Antibody Fv design against the CRISPR-associated protein Csx16

The binder covers a surface of Pseudomonadota Csx16 made up of a proline-containing loop, the end of a helix and neighbouring strands. No binder described here has been made or tested; structures and binding effects alike are computed.

Target sequence: MRWFITRHPGAKAWALNQSLNIDRFESHLVIDDIKPCDIVIGTLPIHLAEQVCCVGARYIHLSLTLPEHLRGRELTAHQMNQCDAKLTEYSITKIAPKER

Starting Fv: VH: QVQLQESGPGLVKPSETLSLTCAVSGYSISSGFMWGWIRQPPGKGLEWIGSIGRYGRLHYNPSLKSRVTISVDTSKNQFSLKLSSVTAADTAVYYCAGAEEGSPSLDNWGQGTLVTVSS VL: QSVLTQPPSVSAAPGQKVTISCSGSSSKIKNFDISWYQQLPGTAPKRLIYDSNKRASGIPDRFSGSKSGTSATLGITGLQTGDEADYYCGTLNKNLRFVFGGGTKLEIK

Binder residues are marked HC (heavy chain) or LC (light chain); unmarked residues belong to the target. Numbering is sequential along each chain, not Kabat. The starting Fv is the current lead until a variant improves on it.

1. Were the binder to take on HC Arg57Leu/Gly102Phe and LC Leu96Val, the predicted result would be a loss of binding. No reliable pose emerges. In the lead, HC Arg57 (CDR-H2) hydrogen-bonds to Ser91, Thr93 and the Ile92 backbone, which a leucine side chain cannot do. Valine also shortens LC Leu96 (CDR-L3), which rests against Val55 and Gly56, and phenylalanine adds bulk near Cys37.

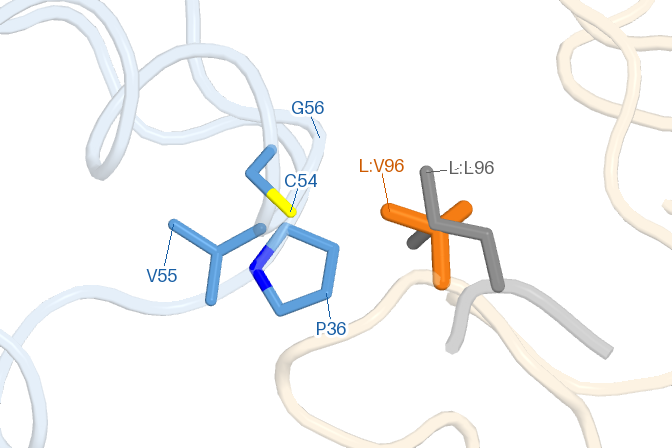
LC Leu96Val near Pro36, Cys54, Val55 and Gly56, with the old side chain gray, the new one orange and target residues blue. In every panel, a dashed line is a polar contact in that particular model; only those that persist from model to model count as bonds in the text.

2. HC Arg54Lys/Ser103Ile is predicted to make the binder looser than the current lead. HC Arg54 (CDR-H2) sits near the like-charged Arg58, and lysine keeps that charge. HC Ser103 (CDR-H3) only grazes Cys37, where branched isoleucine may fit poorly. The variant's placement is uncertain.

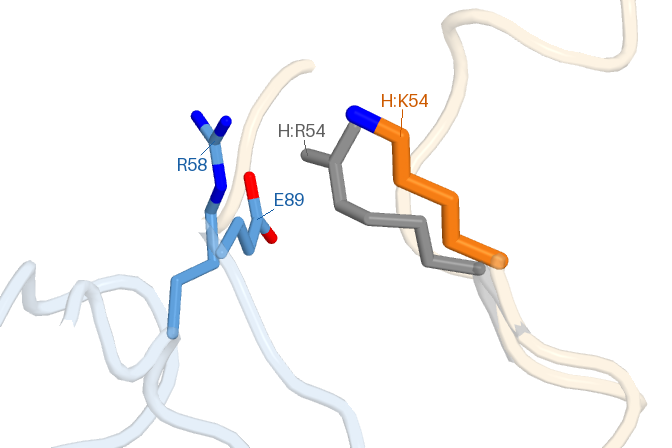
HC Arg54Lys, overlaid on the lead's pose, near Arg58 and Glu89.

3. HC Ser103Tyr with LC Leu96Phe seems to diminish predicted affinity. Aromatic rings replace a small residue beside Cys37 and the leucine against Val55 and Gly56. Crowding is plausible, but there is no dependable pose to confirm it.

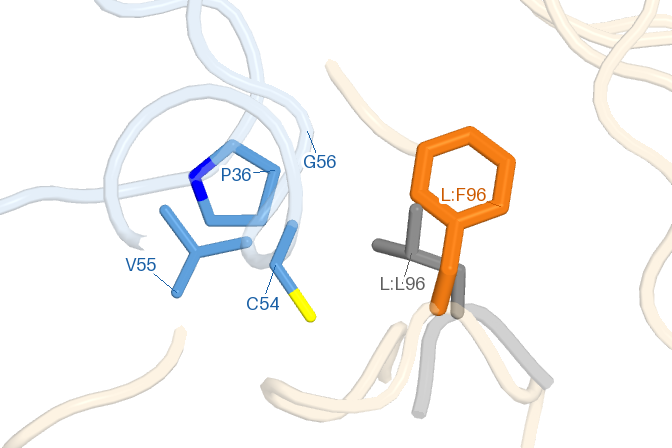
LC Leu96Phe beside Pro36, Cys54, Val55 and Gly56.

4. For the HC Tyr55Asp and LC Phe32Leu variant, the interface is computed to bind better. HC Tyr55 (CDR-H2) lay against Glu89 and Ser91, hydrogen-bonding to Glu89; the aspartate bonds to Ser91 instead. HC Arg54 gains a salt bridge to Glu89, perhaps using the vacated space. HC Arg57 and LC Lys94 gain backbone hydrogen bonds to Cys53 and Asp32, respectively. LC position 32 (CDR-L1) has no steady contact before or after. This variant becomes the current lead.

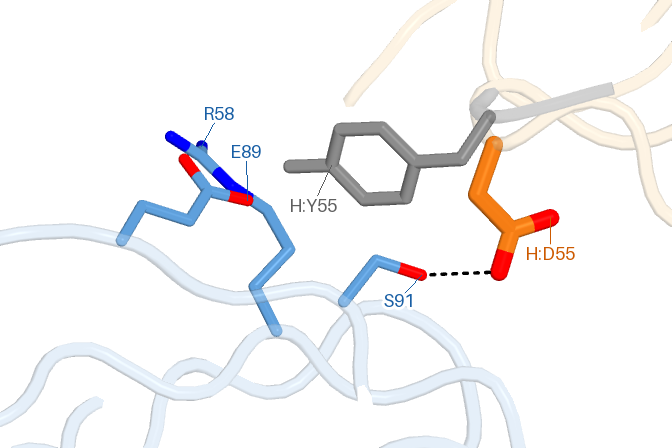
HC Tyr55Asp with Arg58, Glu89 and Ser91.

5. If the binder takes on HC Phe33Arg/Glu101Asp and LC Asn31Asp, its engagement is expected to be severely impaired. The complex cannot be modelled with confidence. A charged chain replaces the HC Phe33 ring (CDR-H1) on Cys37, and aspartate may be too short for the salt bridge from HC Glu101 (CDR-H3) to Arg58. LC Asn31 (CDR-L1), which brushes Asp32 and Lys35, turns acidic.

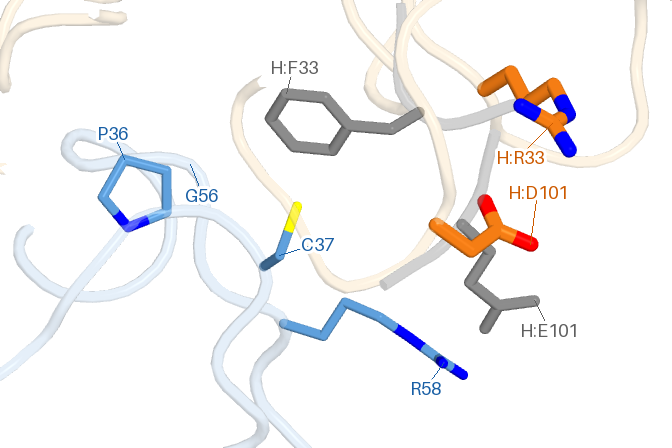
HC Glu101Asp/Phe33Arg, overlaid on the lead's pose, near Pro36, Cys37, Gly56 and Arg58.

6. Were the binder to take on LC Asn31Thr/Leu92Trp, the predicted result would be weaker binding. LC Asn31 is peripheral, while LC Leu92 (CDR-L3) lies against Pro36. Tryptophan generally stacks well on proline, and with the pose unresolved, the contacts do not explain the loss.

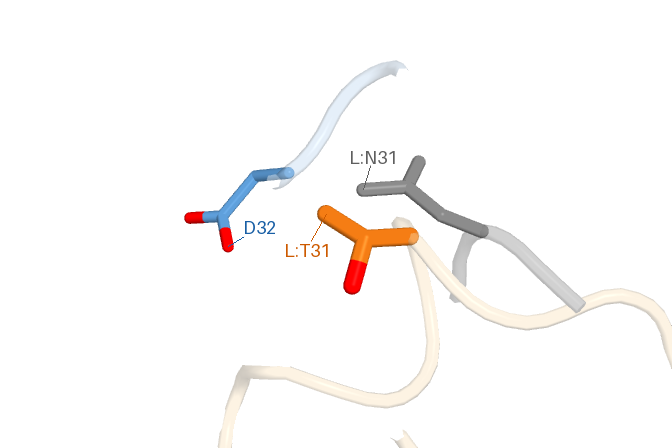
LC Asn31Thr beside Asp32.

7. HC Phe33Met with LC Asp33Glu is predicted to make the binder far looser than the current lead. No trustworthy pose results. Methionine removes the flat ring on Cys37, and glutamate lengthens LC Asp33 (CDR-L1), the salt-bridge partner of Lys35. Shape may matter here even when hydrophobicity and charge are conserved.

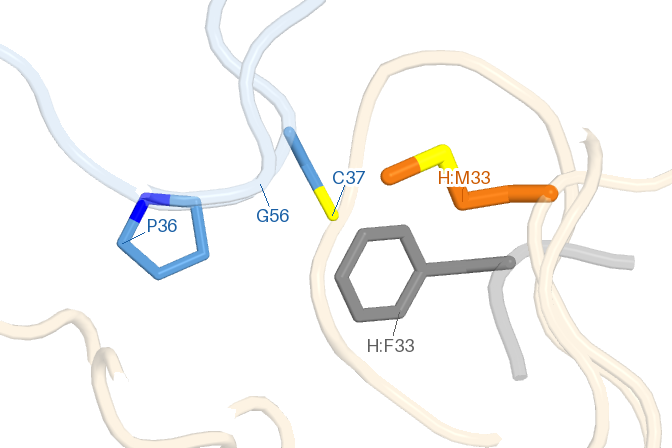
HC Phe33Met near Pro36, Cys37 and Gly56.

8. HC Glu101Asp/Gly102Leu with LC Leu96Tyr seems to diminish predicted affinity sharply. The acid facing Arg58 is shortened, CDR-H3 loses a flexible glycine near Cys37, and a polar ring replaces the leucine on Pro36, Val55 and Gly56. Any of these could contribute to the uncertain docking.

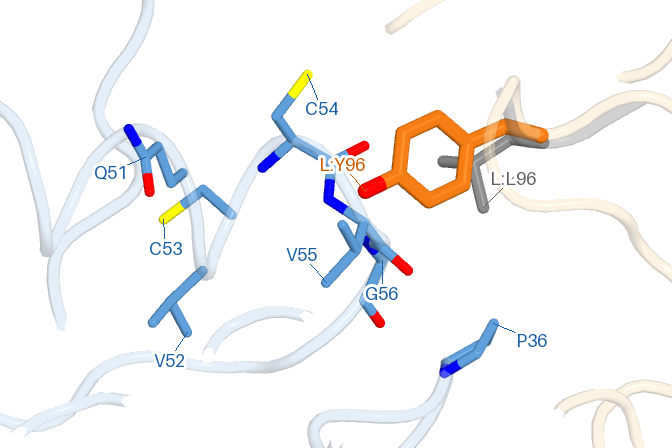
LC Leu96Tyr, overlaid on the lead's pose, beside Pro36 and the stretch from Gln51 to Gly56.

9. For the HC His59Ser/Asp107Ala and LC Asn95Lys variant, the interface is computed to bind better. These positions, in CDR-H2, CDR-H3 and CDR-L3, make no steady target contact before or after. HC Arg57 even loses its bonds to Ile92 and Thr93, and HC Pro104 its packing with Pro36, so the contacts do not explain the gain. This variant becomes the current lead.

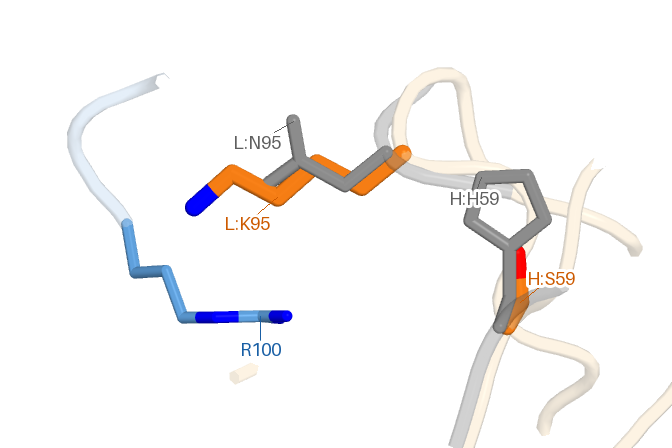
LC Asn95Lys and HC His59Ser with the target's Arg100.

10. If the binder takes on HC Arg54Trp/Arg57Met/Ser103Met, its engagement is expected to be greatly impaired. No firm pose is found. HC Arg57 now only skims Cys53 and Cys54, and replacing HC Arg54 removes a like charge beside Arg58. Still, hydrophobic replacements may suit this polar edge poorly, and methionine adds bulk near Cys37.

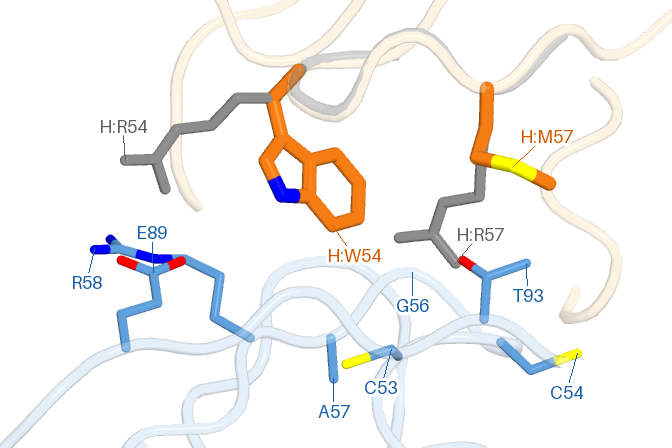
HC Arg54Trp/Arg57Met, overlaid on the lead's pose, near Cys53, Cys54, Arg58, Glu89 and Thr93.

11. Were the binder to take on HC Phe33Trp and LC Lys94Phe/Arg97Asn, the predicted result would be a large loss of binding. The binding mode is left unclear. LC Lys94 (CDR-L3) lies along Val55 and hydrogen-bonds to the Asp32 and Ile34 backbone, a role phenylalanine's ring cannot fill. Tryptophan enlarges the side chain on Cys37; LC Arg97 has no steady contact to lose.

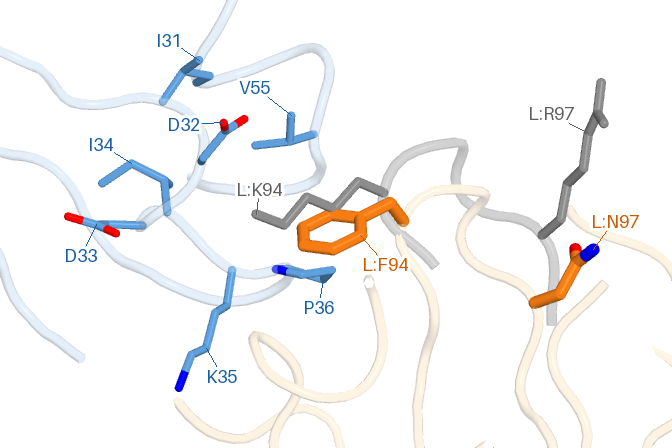
LC Lys94Phe/Arg97Asn near Val55 and the stretch from Ile31 to Pro36.

12. HC Asp55Tyr/Ser103Tyr with LC Lys95Tyr is predicted to make the binder much looser than the current lead. Restored HC Tyr55 bonds to Glu89 and packs against Ser91, replacing the aspartate's bond to Ser91. The other tyrosines add no real contact. HC Pro104 regains Pro36, but LC Lys94 loses Asp32, Ile34 and Val55, and LC Lys67 nears the like-charged Lys35. These light-chain shifts may contribute to the drop.

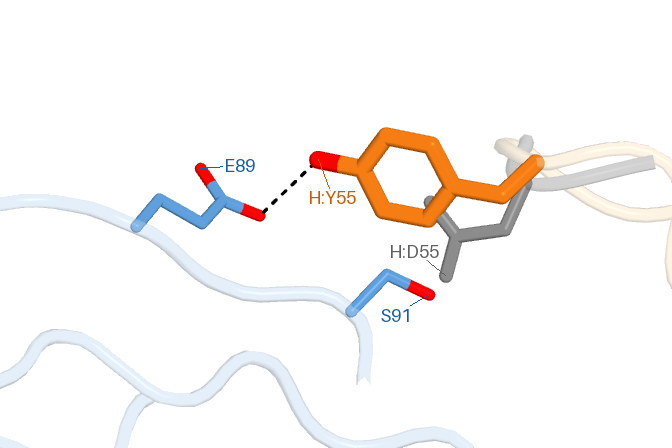
HC Asp55Tyr with Glu89 and Ser91.

13. LC Asp33Glu/Leu96Tyr seems to diminish predicted affinity greatly. The side chains meeting Lys35 and Gly56 both grow, and no credible pose remains. Each substitution has appeared in another losing variant, but neither is tried alone.

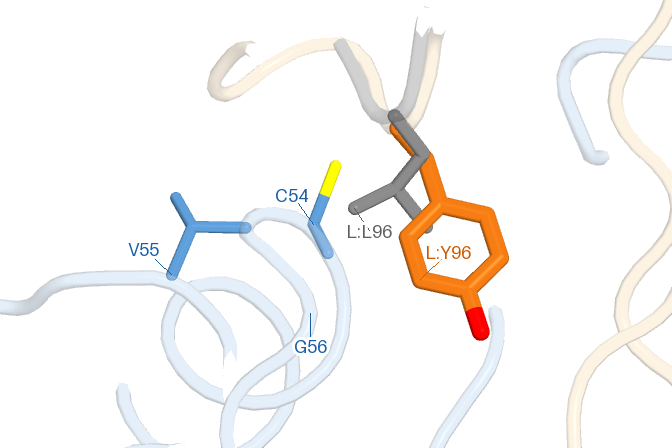
LC Leu96Tyr beside Cys54, Val55 and Gly56.

14. For the HC Arg54Ile/Gly102Gln and LC Leu32Met variant, the interface is computed to bind far worse. Isoleucine removes the like charge near Arg58 but makes no steady contact. Glutamine, like glycine, only grazes Cys37, and methionine loses a faint touch on Pro36. HC Pro104 regains Pro36, while LC Lys67 approaches Lys35, a possible repulsion.

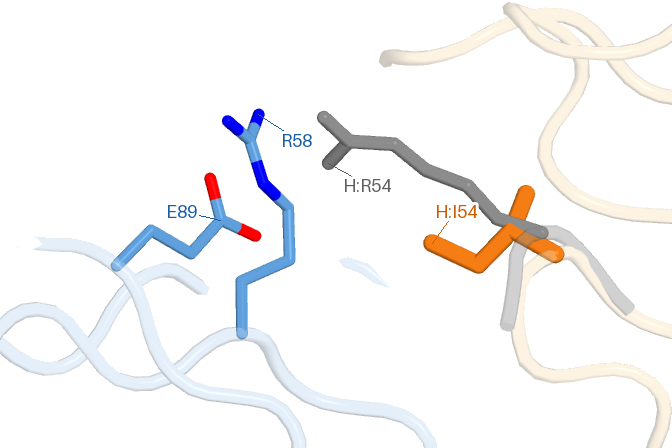
HC Arg54Ile near Arg58 and Glu89.

15. If the binder takes on HC Phe33Trp/Ser103Glu and LC Leu92Gly, its engagement is expected to be heavily impaired. Glycine strips away the side chain covering Pro36, while a larger ring and a new charge arrive near Cys37. This probably disrupts the nonpolar packing, though the pose is too uncertain to tell.

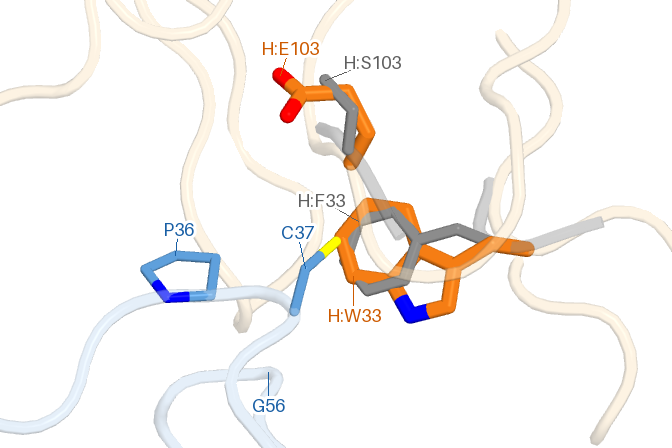
HC Phe33Trp/Ser103Glu, overlaid on the lead's pose, near Pro36, Cys37 and Gly56.

16. Were the binder to take on HC Glu101Tyr/Ser103Met, the predicted result would be a steep loss of binding. Tyrosine trades the salt bridge with Arg58 for a hydrogen bond and packing, while methionine adds nothing to serine's light touch on Cys37. Lost charge pairing may matter, but the substitutions cannot be separated.

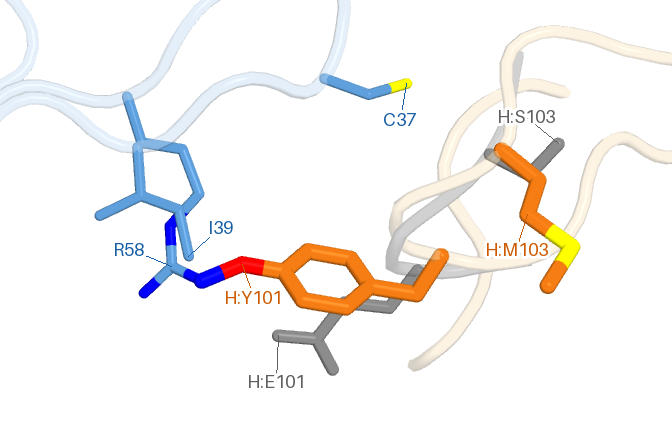
HC Glu101Tyr/Ser103Met with Cys37, Ile39 and Arg58.

17. HC Gly53Phe with LC Leu92Trp/Phe98Tyr is predicted to make the binder tighter than the current lead. LC Trp92 keeps the contact with Pro36, so tryptophan is tolerated here despite variant 6. The other substitutions, in CDR-H2 and CDR-L3, make no steady contact. HC Phe33 extends onto Pro36 and Gly56, and HC Arg57 regains the Ile92 backbone. These gains may outweigh losing the HC Glu101 salt bridge to Arg58 and LC Lys94's packing on Val55. This variant becomes the current lead.

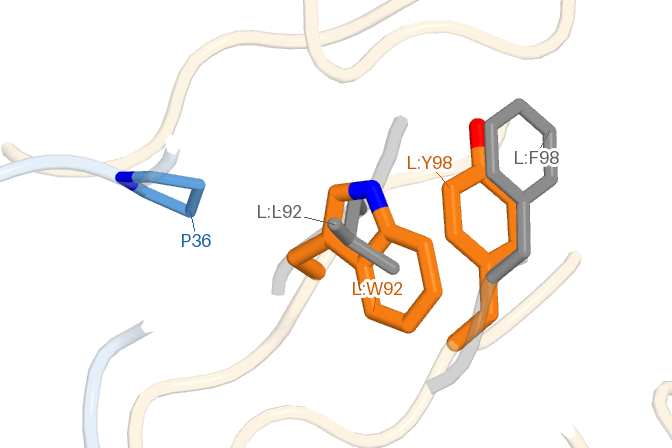
LC Leu92Trp/Phe98Tyr with Pro36.

Variant 17 is the best design overall, carrying HC Gly53Phe/Tyr55Asp/His59Ser/Asp107Ala and LC Phe32Leu/Leu92Trp/Asn95Lys/Phe98Tyr. Its interface is confidently modelled, and its predicted binding is far better than the starting Fv's.

Final Fv: VH: QVQLQESGPGLVKPSETLSLTCAVSGYSISSGFMWGWIRQPPGKGLEWIGSIFRDGRLSYNPSLKSRVTISVDTSKNQFSLKLSSVTAADTAVYYCAGAEEGSPSLANWGQGTLVTVSS VL: QSVLTQPPSVSAAPGQKVTISCSGSSSKIKNLDISWYQQLPGTAPKRLIYDSNKRASGIPDRFSGSKSGTSATLGITGLQTGDEADYYCGTWNKKLRYVFGGGTKLEIK

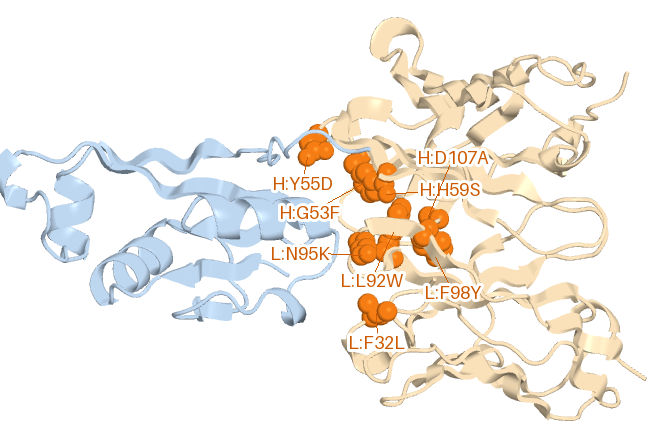
The final complex, with the target pale blue, the binder pale orange and side chains that differ from the start as orange spheres.

The predictions favor nonpolar cover for Pro36, Cys37, Val55 and Gly56, supplied by HC Phe33, HC Pro104, LC Trp92 and LC Leu96. Around this patch they favor polar partners: LC Asp33 for Lys35, LC Lys94 for the Asp32 backbone, a short hydrogen-bonding HC Asp55 for Ser91, and HC Arg57 for Ile92 and Thr93. HC Arg54 pairs with Glu89 and appears worth keeping despite nearby Arg58, whereas the HC Glu101 salt bridge is dispensable in the final model.

The predictions disfavor replacing HC Phe33, HC Arg54 or LC Leu96, lengthening LC Asp33, and enlarging HC Gly102 or HC Ser103. Every variant combines substitutions, so these preferences are inferences rather than isolated effects.